The target is a diacylglycerol/lipid kinase family protein from Flavobacteriaceae.

Target sequence: MDISWFLIVNPTAGNGKFDEKWKKIQAHLKNQKISYSFALTAHSKHEVTLAQQAINKGFTHIISVGGDGTLHHVINGIMTQNFIPTSKITVGVIPLGTGNDWIKTYGIS

Starting nanobody, numbered sequentially along the chain: EVQLQASGGGLVQPGGSLRLSCAASGITVSSVHMSWYRQAPGKQREVVATIFTSGSTYYQDSVEGRFTISRDMAKNTVYLQMNSLKPEDTAVYFCNAWRVGYGIDDYWGQGTQVTVSS

Co-folded model of the target and the binder:
């Protein structure tokens, strides 16, 4: 209960199977009892804005849900904001196109 | 329609305490992320504290240990208890609600002035 995650979700990822994959991801997060909120991206580079908005609200755990491009823009958003020191921000990845690893997290310094 | 009414500001000496209140209507405070922001003269508005829908909290480093955000579900109200106040806490304080999902809605209350001076 101590950490709330903010998921930035690219609905165009997953090669046409986004709905199925996203439902499975949410079910898994609930099964692991992870507290989360999310926003879907609506256009290219929307991840930059969403990451900065979430950090401005005090989210320190930002999770990219999508592919490498989604992660790239999420990281760009984190690195170009100054609301919270990046050393306090954790980035996670849930790839929509890969098999066995469903989440990885990183500290940013 | 969503309305947030912030109150409880005032003039206080250094080391004093104030409790800010944010009464909400049109939303349930547990269903959104609730935040207090502040804006000092000539500075950008900054987040002070957030209580997330889960009940977990975030505090800005400069206020952690001195300020406490909480919510009262029965009164649909969010509080900011401010202890050990310092002159640098002087600002207009704003209540904010952030509803996220497919659409993102960001709601602001009117500000309440907090002045800390000897």
């Amino acid at each position: 209960m101590d950490i709330s995650w903010f998921l930035i979700v690219n609905p165009t990822a997953g090669n046409g199977k986004f709905d199925e994959k996203w439902k499975k991801i949410q079910a898994h997060l609930k099964n692991q009892k992870i507290s989360y909120s999310f926003a879907l991206t609506a256009h290219s580079k929307h991840e930059v804005t969403l990451a900065q908005q979430a950090i401005n609200k005090g989210f320190t755990h930002i999770i990219s849900v999508g592919g490498d491009g989604t992660l790239h823009h999420v990281i760009n958003g984190i690195m170009t904001q100054n609301f919270i020191p990046t050393s306090k921000i954790t980035v996670g990845v849930i790839p929509l196109g890969t098999g066995n690893d469903w989440i990885k997290t990183y500290g940013i310094s | 329609e969503v309305q947030l009414q912030a109150s409880g500001g005032g003039l206080v000496q250094p080391g004093g305490s104030l409790r800010l209140s944010c009464a909400a209507s049109g939303i349930t405070v547990s269903s959104v992320h609730m935040s207090w922001y502040r804006q000092a003269p000539g500075k950008q508005r900054e987040v002070v504290a957030t209580i997330f829908t889960s009940g977990s909290t975030y505090y800005q480093d400069s206020v952690e240990g001195r300020f406490t955000i909480s919510r009262d579900m029965a009164k649909n109200t969010v509080y900011l208890q401010m202890n050990s106040l310092k002159p640098e806490d002087t600002a207009v304080y704003f209540c904010n609600a952030w509803r996220v999902g497919y659409g993102i809605d960001d709601y602001w209350g009117q500000g309440t002035q907090v002045t800390v001076s000897s």

All structures and binding effects described here are computed predictions, and none has been measured.

What happens when V100M lengthens a side chain in the binder's CDR3 loop? The substitution is expected to reduce affinity. Val100 rests against the target's Phe6, and methionine keeps that contact while also reaching target Ser37. A long, flexible side chain may suit this spot less than a short, branched one. The starting design remains the current lead.

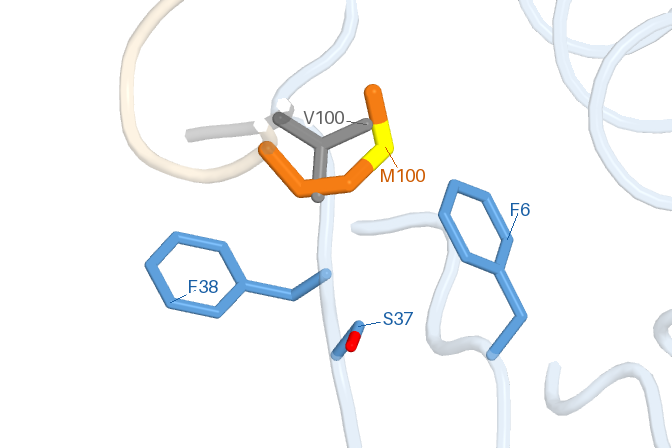
V100M is shown with the old side chain in gray, the new one in orange and target Phe6, Ser37 and Phe38 in blue. Throughout, dashed lines are the polar contacts of just the one model drawn; some don't hold up in repeat predictions, and the text doesn't count them.

How does W98V, also in CDR3, fare? It is predicted to diminish binding sharply. Trp98 lies against target Phe6, Gln53, Ala54, Lys57 and Phe59, and with valine in its place the binder cannot be positioned reliably. Valine is probably too small to cover this largely nonpolar patch.

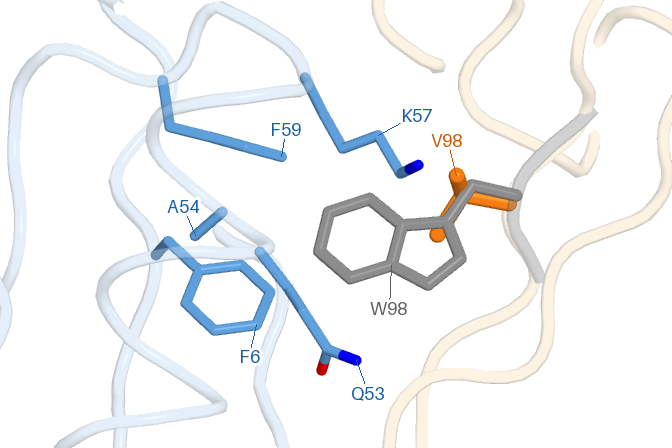
W98V is shown with target Phe6, Gln53, Ala54, Lys57 and Phe59.

What does a positive charge in CDR2, from G55K, do? Predicted affinity stays about the same. Neither glycine nor lysine holds a lasting contact with the target, so the charge seems to have no partner. Binder Ile104 newly meets target Gln53, but the substitution is not kept.

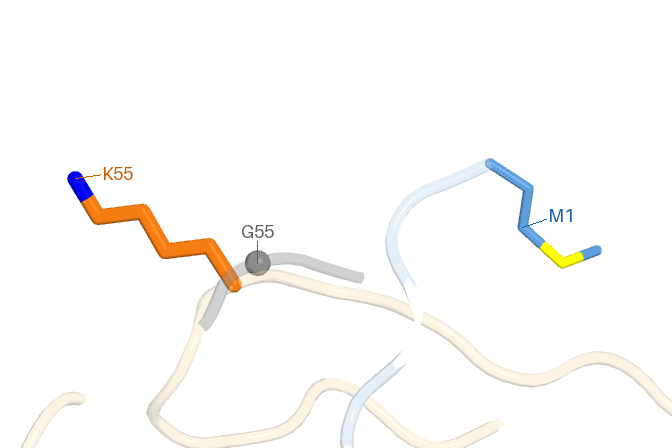
G55K is shown with target Met1.

Does removing a hydroxyl from CDR1 with S35A matter? Binding is predicted to be essentially unchanged. The binder's Ser35 only grazes the target's Lys57, and alanine makes no consistent contact, which suggests that the hydroxyl contributes little.

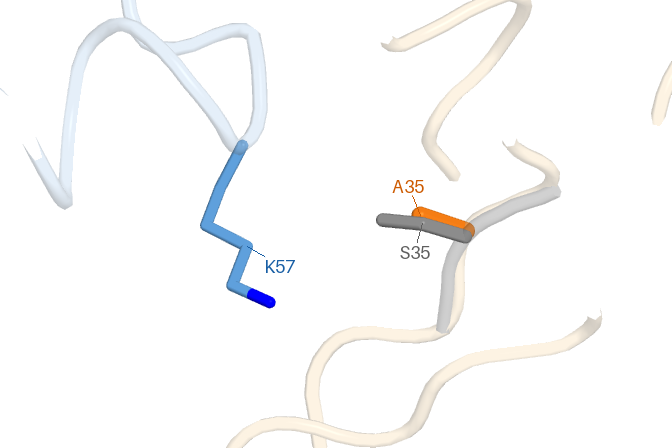
S35A is shown with target Lys57.

What if S35D puts an acid there instead? This variant is expected to be a weaker binder. Aspartate forms a salt bridge with target Lys57, but the binder shifts. Despite new contacts from its Val47 and Val100, its His33 leaves target Ser37 and Phe59, and its Tyr37 loses a hydrogen bond to target Asn56. The rearrangement may cost more than the charge pair returns.

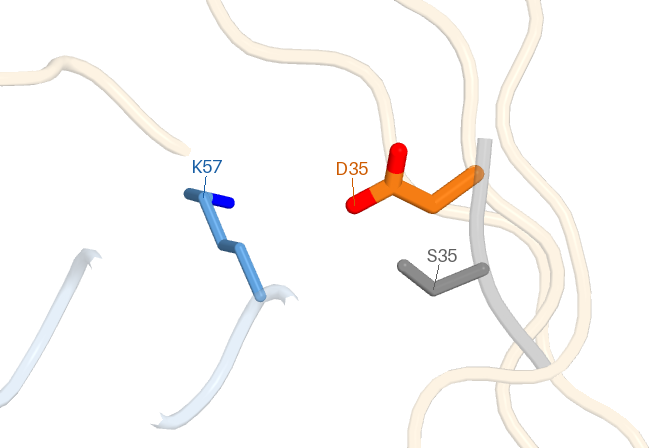
S35D is shown with target Lys57.

How does the binder respond to N96R in CDR3? The substitution is expected to reduce affinity greatly. Asn96 hydrogen-bonds to target Lys57, whereas the arginine variant yields no dependable model of the complex. Arginine likely replaces a hydrogen-bond acceptor with a bulky positive group that repels the lysine.

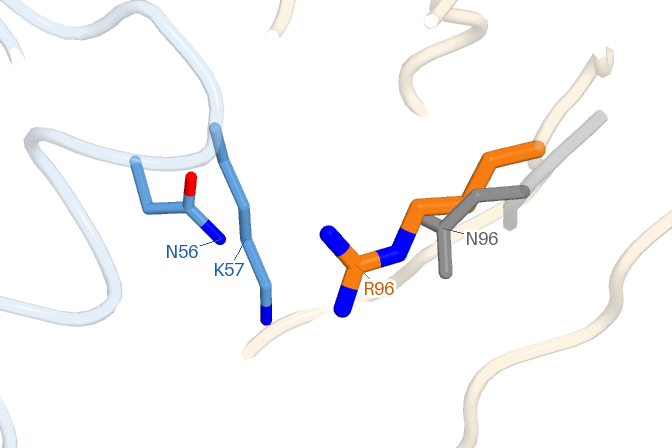
N96R is shown with target Asn56 and Lys57.

What comes of Y102F, which takes the hydroxyl off a CDR3 ring? Predicted binding holds steady. Tyrosine and phenylalanine both lean on target Leu40, so the ring appears sufficient for this contact.

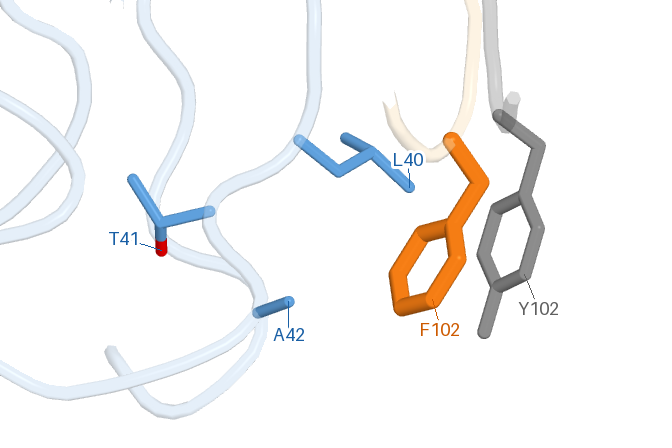
Y102F is shown with target Leu40, Thr41 and Ala42.

Does stiffening CDR2 with S56P change anything? The variant is expected to bind about as well as the current lead. Serine contacts target Asp2, and proline adds target Ile3, Ser4 and Ser35. However, binder His33 parts from target Phe59 and binder Tyr37 from target Lys57, so gains and losses may cancel.

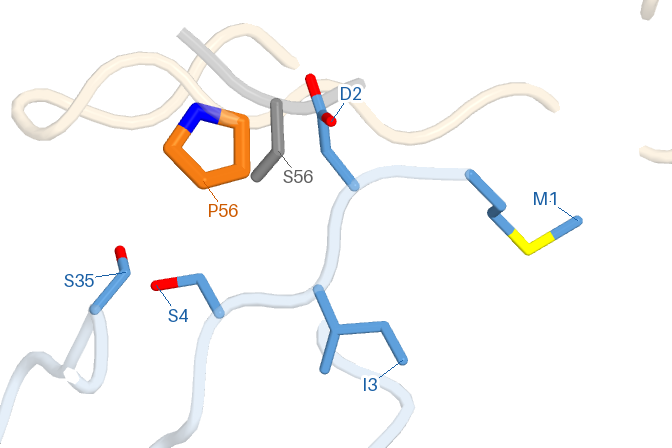
S56P is shown with target Met1, Asp2, Ile3, Ser4 and Ser35.

What follows when D106L swaps a CDR3 acid for a hydrophobic residue? This is predicted to diminish binding. Asp106 forms a salt bridge with target Lys57 that leucine cannot make, and the variant's placement becomes uncertain. As with N96R, the inference is that this lysine needs its polar partners.

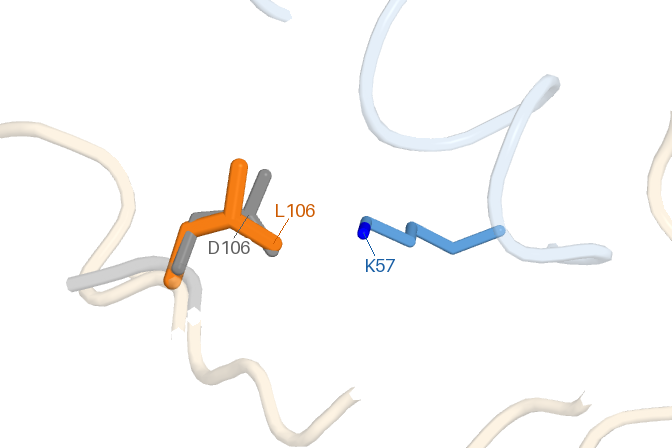
D106L is shown with target Lys57, the variant laid onto the earlier design's pose.

How about T53L, a larger, nonpolar side chain in CDR2? Expected affinity is much the same. Threonine just brushes target Ser37, and leucine finds no regular partner. Elsewhere, the binder's Val100 and Ile104 gain contacts while its His33, Tyr37 and Trp98 lose some, apparently an even trade. The starting design is still the current lead.

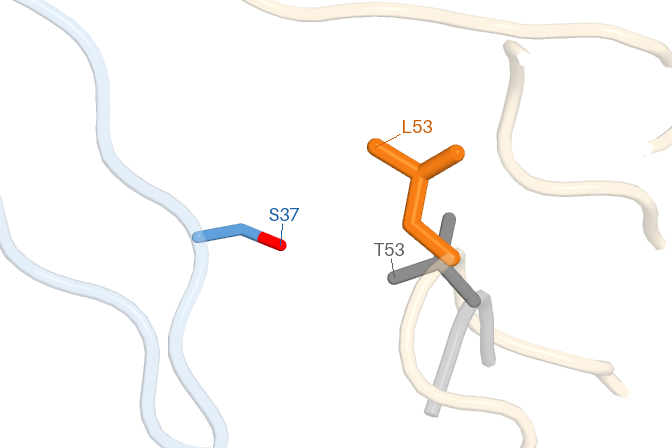
T53L is shown with target Ser37.

What does Y58I do by replacing a CDR2 ring with a branched side chain? It is predicted to boost binding greatly. Tyr58 lies against target Gly58, Thr60 and Ile84, while isoleucine only skims target Asp2, Lys57 and Gly58. The binder shifts, so that its framework Gln44 hydrogen-bonds to the backbone of target Asn82 and meets Phe83, and its Val47 reaches target Lys57. Meanwhile, binder His33 lets go of target Ser37 and Phe59, and binder Tyr37 no longer rests on target Lys57.

Isoleucine's own contacts do not explain the gain. Removing the ring may let the whole nanobody settle more favorably. Y58I is carried forward in the current lead.

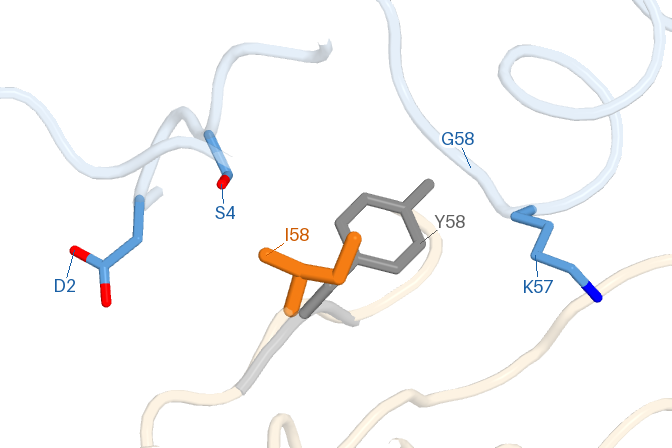
Y58I is shown with target Asp2, Ser4, Lys57 and Gly58, the old binder laid onto the new pose.

On this new background, what is the effect of G101F in CDR3? The variant is expected to be a weaker binder. Gly101 makes a backbone-to-backbone hydrogen bond with target Leu40, whereas phenylalanine has no stable contact. Binder Gly103 loses its own bond to that leucine too, and gains elsewhere, including a salt bridge from binder Asp61 to target Lys88, do not compensate. Glycine probably permits the loop shape that aligns the backbones.

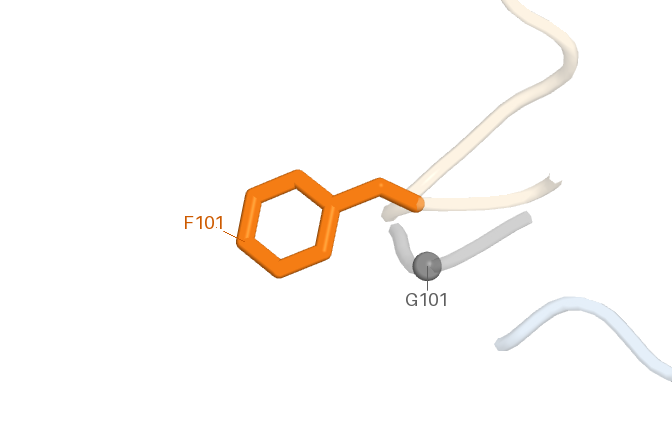
G101F is shown, with no target residue close enough to be drawn.

What happens at CDR3 position 100 with V100T? The substitution is expected to enhance affinity. Valine in the current lead contacts target Phe6 and Phe38. Threonine retains both, adds target Ala39 and hydrogen-bonds to the Phe38 backbone. Unlike the methionine tried earlier, it preserves valine's compact shape while supplying a hydroxyl, which plausibly explains the benefit. V100T joins Y58I.

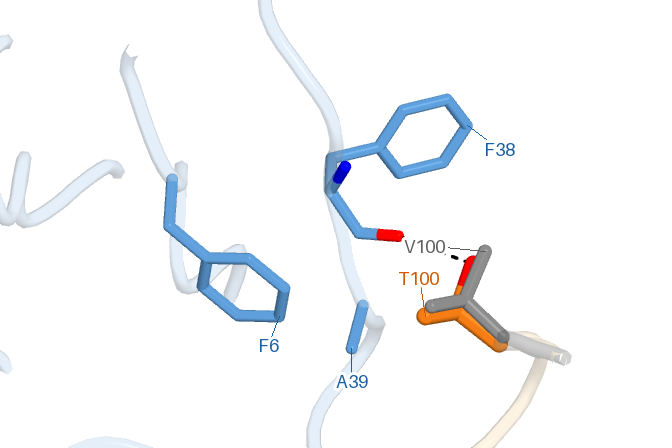
V100T is shown with target Phe6, Phe38 and Ala39.

How does shrinking a CDR2 side chain with F52V turn out? It is predicted to boost binding. Phenylalanine sits against target Phe59, while valine makes only glancing contact with target Ser4, Ser37 and Phe59. Although binder Ile104 loses target Phe6, binder Tyr37 and Val47 now press against target Asn56, and binder Thr50 hydrogen-bonds to the backbone of target Lys57. The smaller residue may allow these neighbors to draw closer. F52V is added to the current lead.

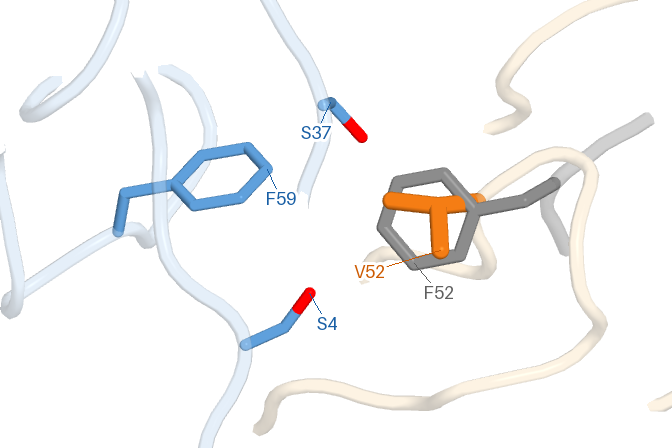
F52V is shown with target Ser4, Ser37 and Phe59.

Does S56V in CDR2 make a difference? Predicted affinity hardly moves, and serine stays. Its hydrogen bond to target Ser35 gives way to a valine contact with target Asp2, while binder Ile58 loses target Ser4. Together with the proline trial, this suggests a tolerant position.

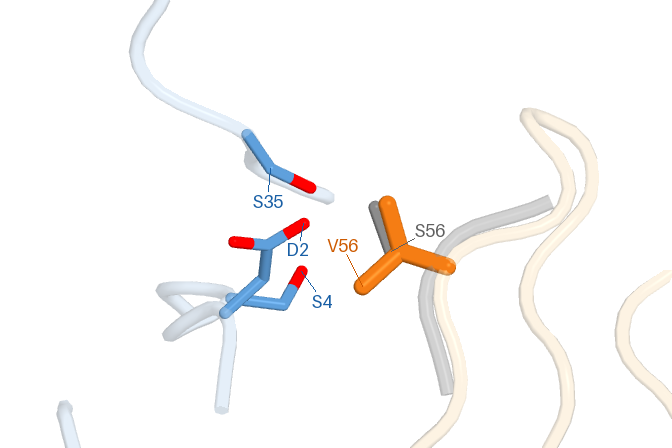
S56V is shown with target Asp2, Ser4 and Ser35.

What results when G103N adds a polar side chain to CDR3? It is expected to reduce affinity, so glycine is retained. The backbone hydrogen bond from Gly103 to target Leu40 disappears, and asparagine offers only a faint touch on target His46. Binder Tyr102 gains target Thr41, but binder Thr100 loses its packing against target Phe38. As at position 101, a side chain seems to disturb the backbone pairing.

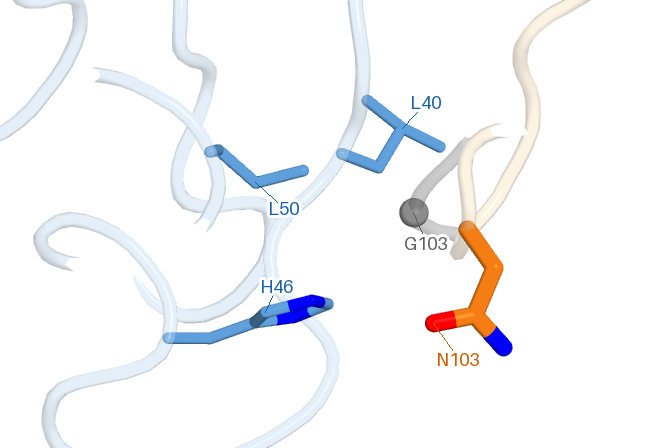
G103N is shown with target Leu40, His46 and Leu50.

The best design overall carries F52V, Y58I and V100T. It is expected to be a much stronger binder than the starting nanobody, and its interface is modelled with confidence.

Final sequence: EVQLQASGGGLVQPGGSLRLSCAASGITVSSVHMSWYRQAPGKQREVVATIVTSGSTIYQDSVEGRFTISRDMAKNTVYLQMNSLKPEDTAVYFCNAWRTGYGIDDYWGQGTQVTVSS

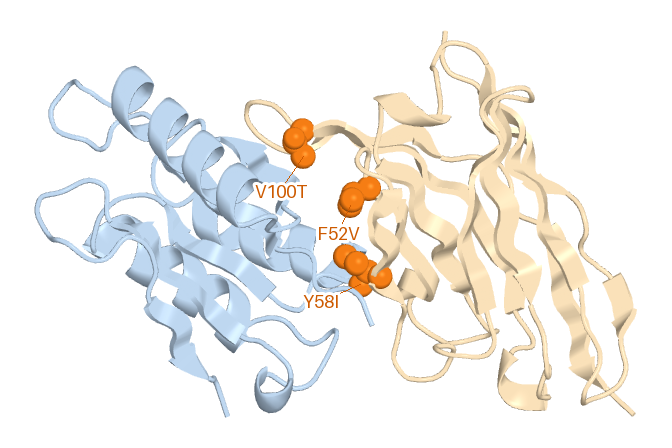
The final complex is shown with the target in pale blue, the binder in pale orange and the side chains changed by F52V, Y58I and V100T as orange spheres.

The predictions favor a binder that surrounds the target's Lys57 with suitable partners: a hydrogen-bond acceptor at Asn96, an acid at Asp106 and a hydroxyl at Thr50 for the lysine's backbone. They also favor a large aromatic at binder position 98, spanning target Phe6 and Phe59. In CDR3, threonine at 100 and glycines at 101 and 103 bond to the target's backbone at Phe38 and Leu40, while either tyrosine or phenylalanine serves at 102. Compact, branched side chains are preferred to the original rings at CDR2 positions 52 and 58. The binder's framework adds Tyr37 and Val47 against target Asn56 and Asp61 against target Lys88, though these positions were not varied.

The predictions argue against a small residue at binder position 98, a bulky positive one at 96, loss of the acid at 106, a long side chain at 100 and replacement of Gly101 or Gly103. They also disfavor aspartate at 35, where a new salt bridge comes with a shift that breaks existing hydrogen bonds.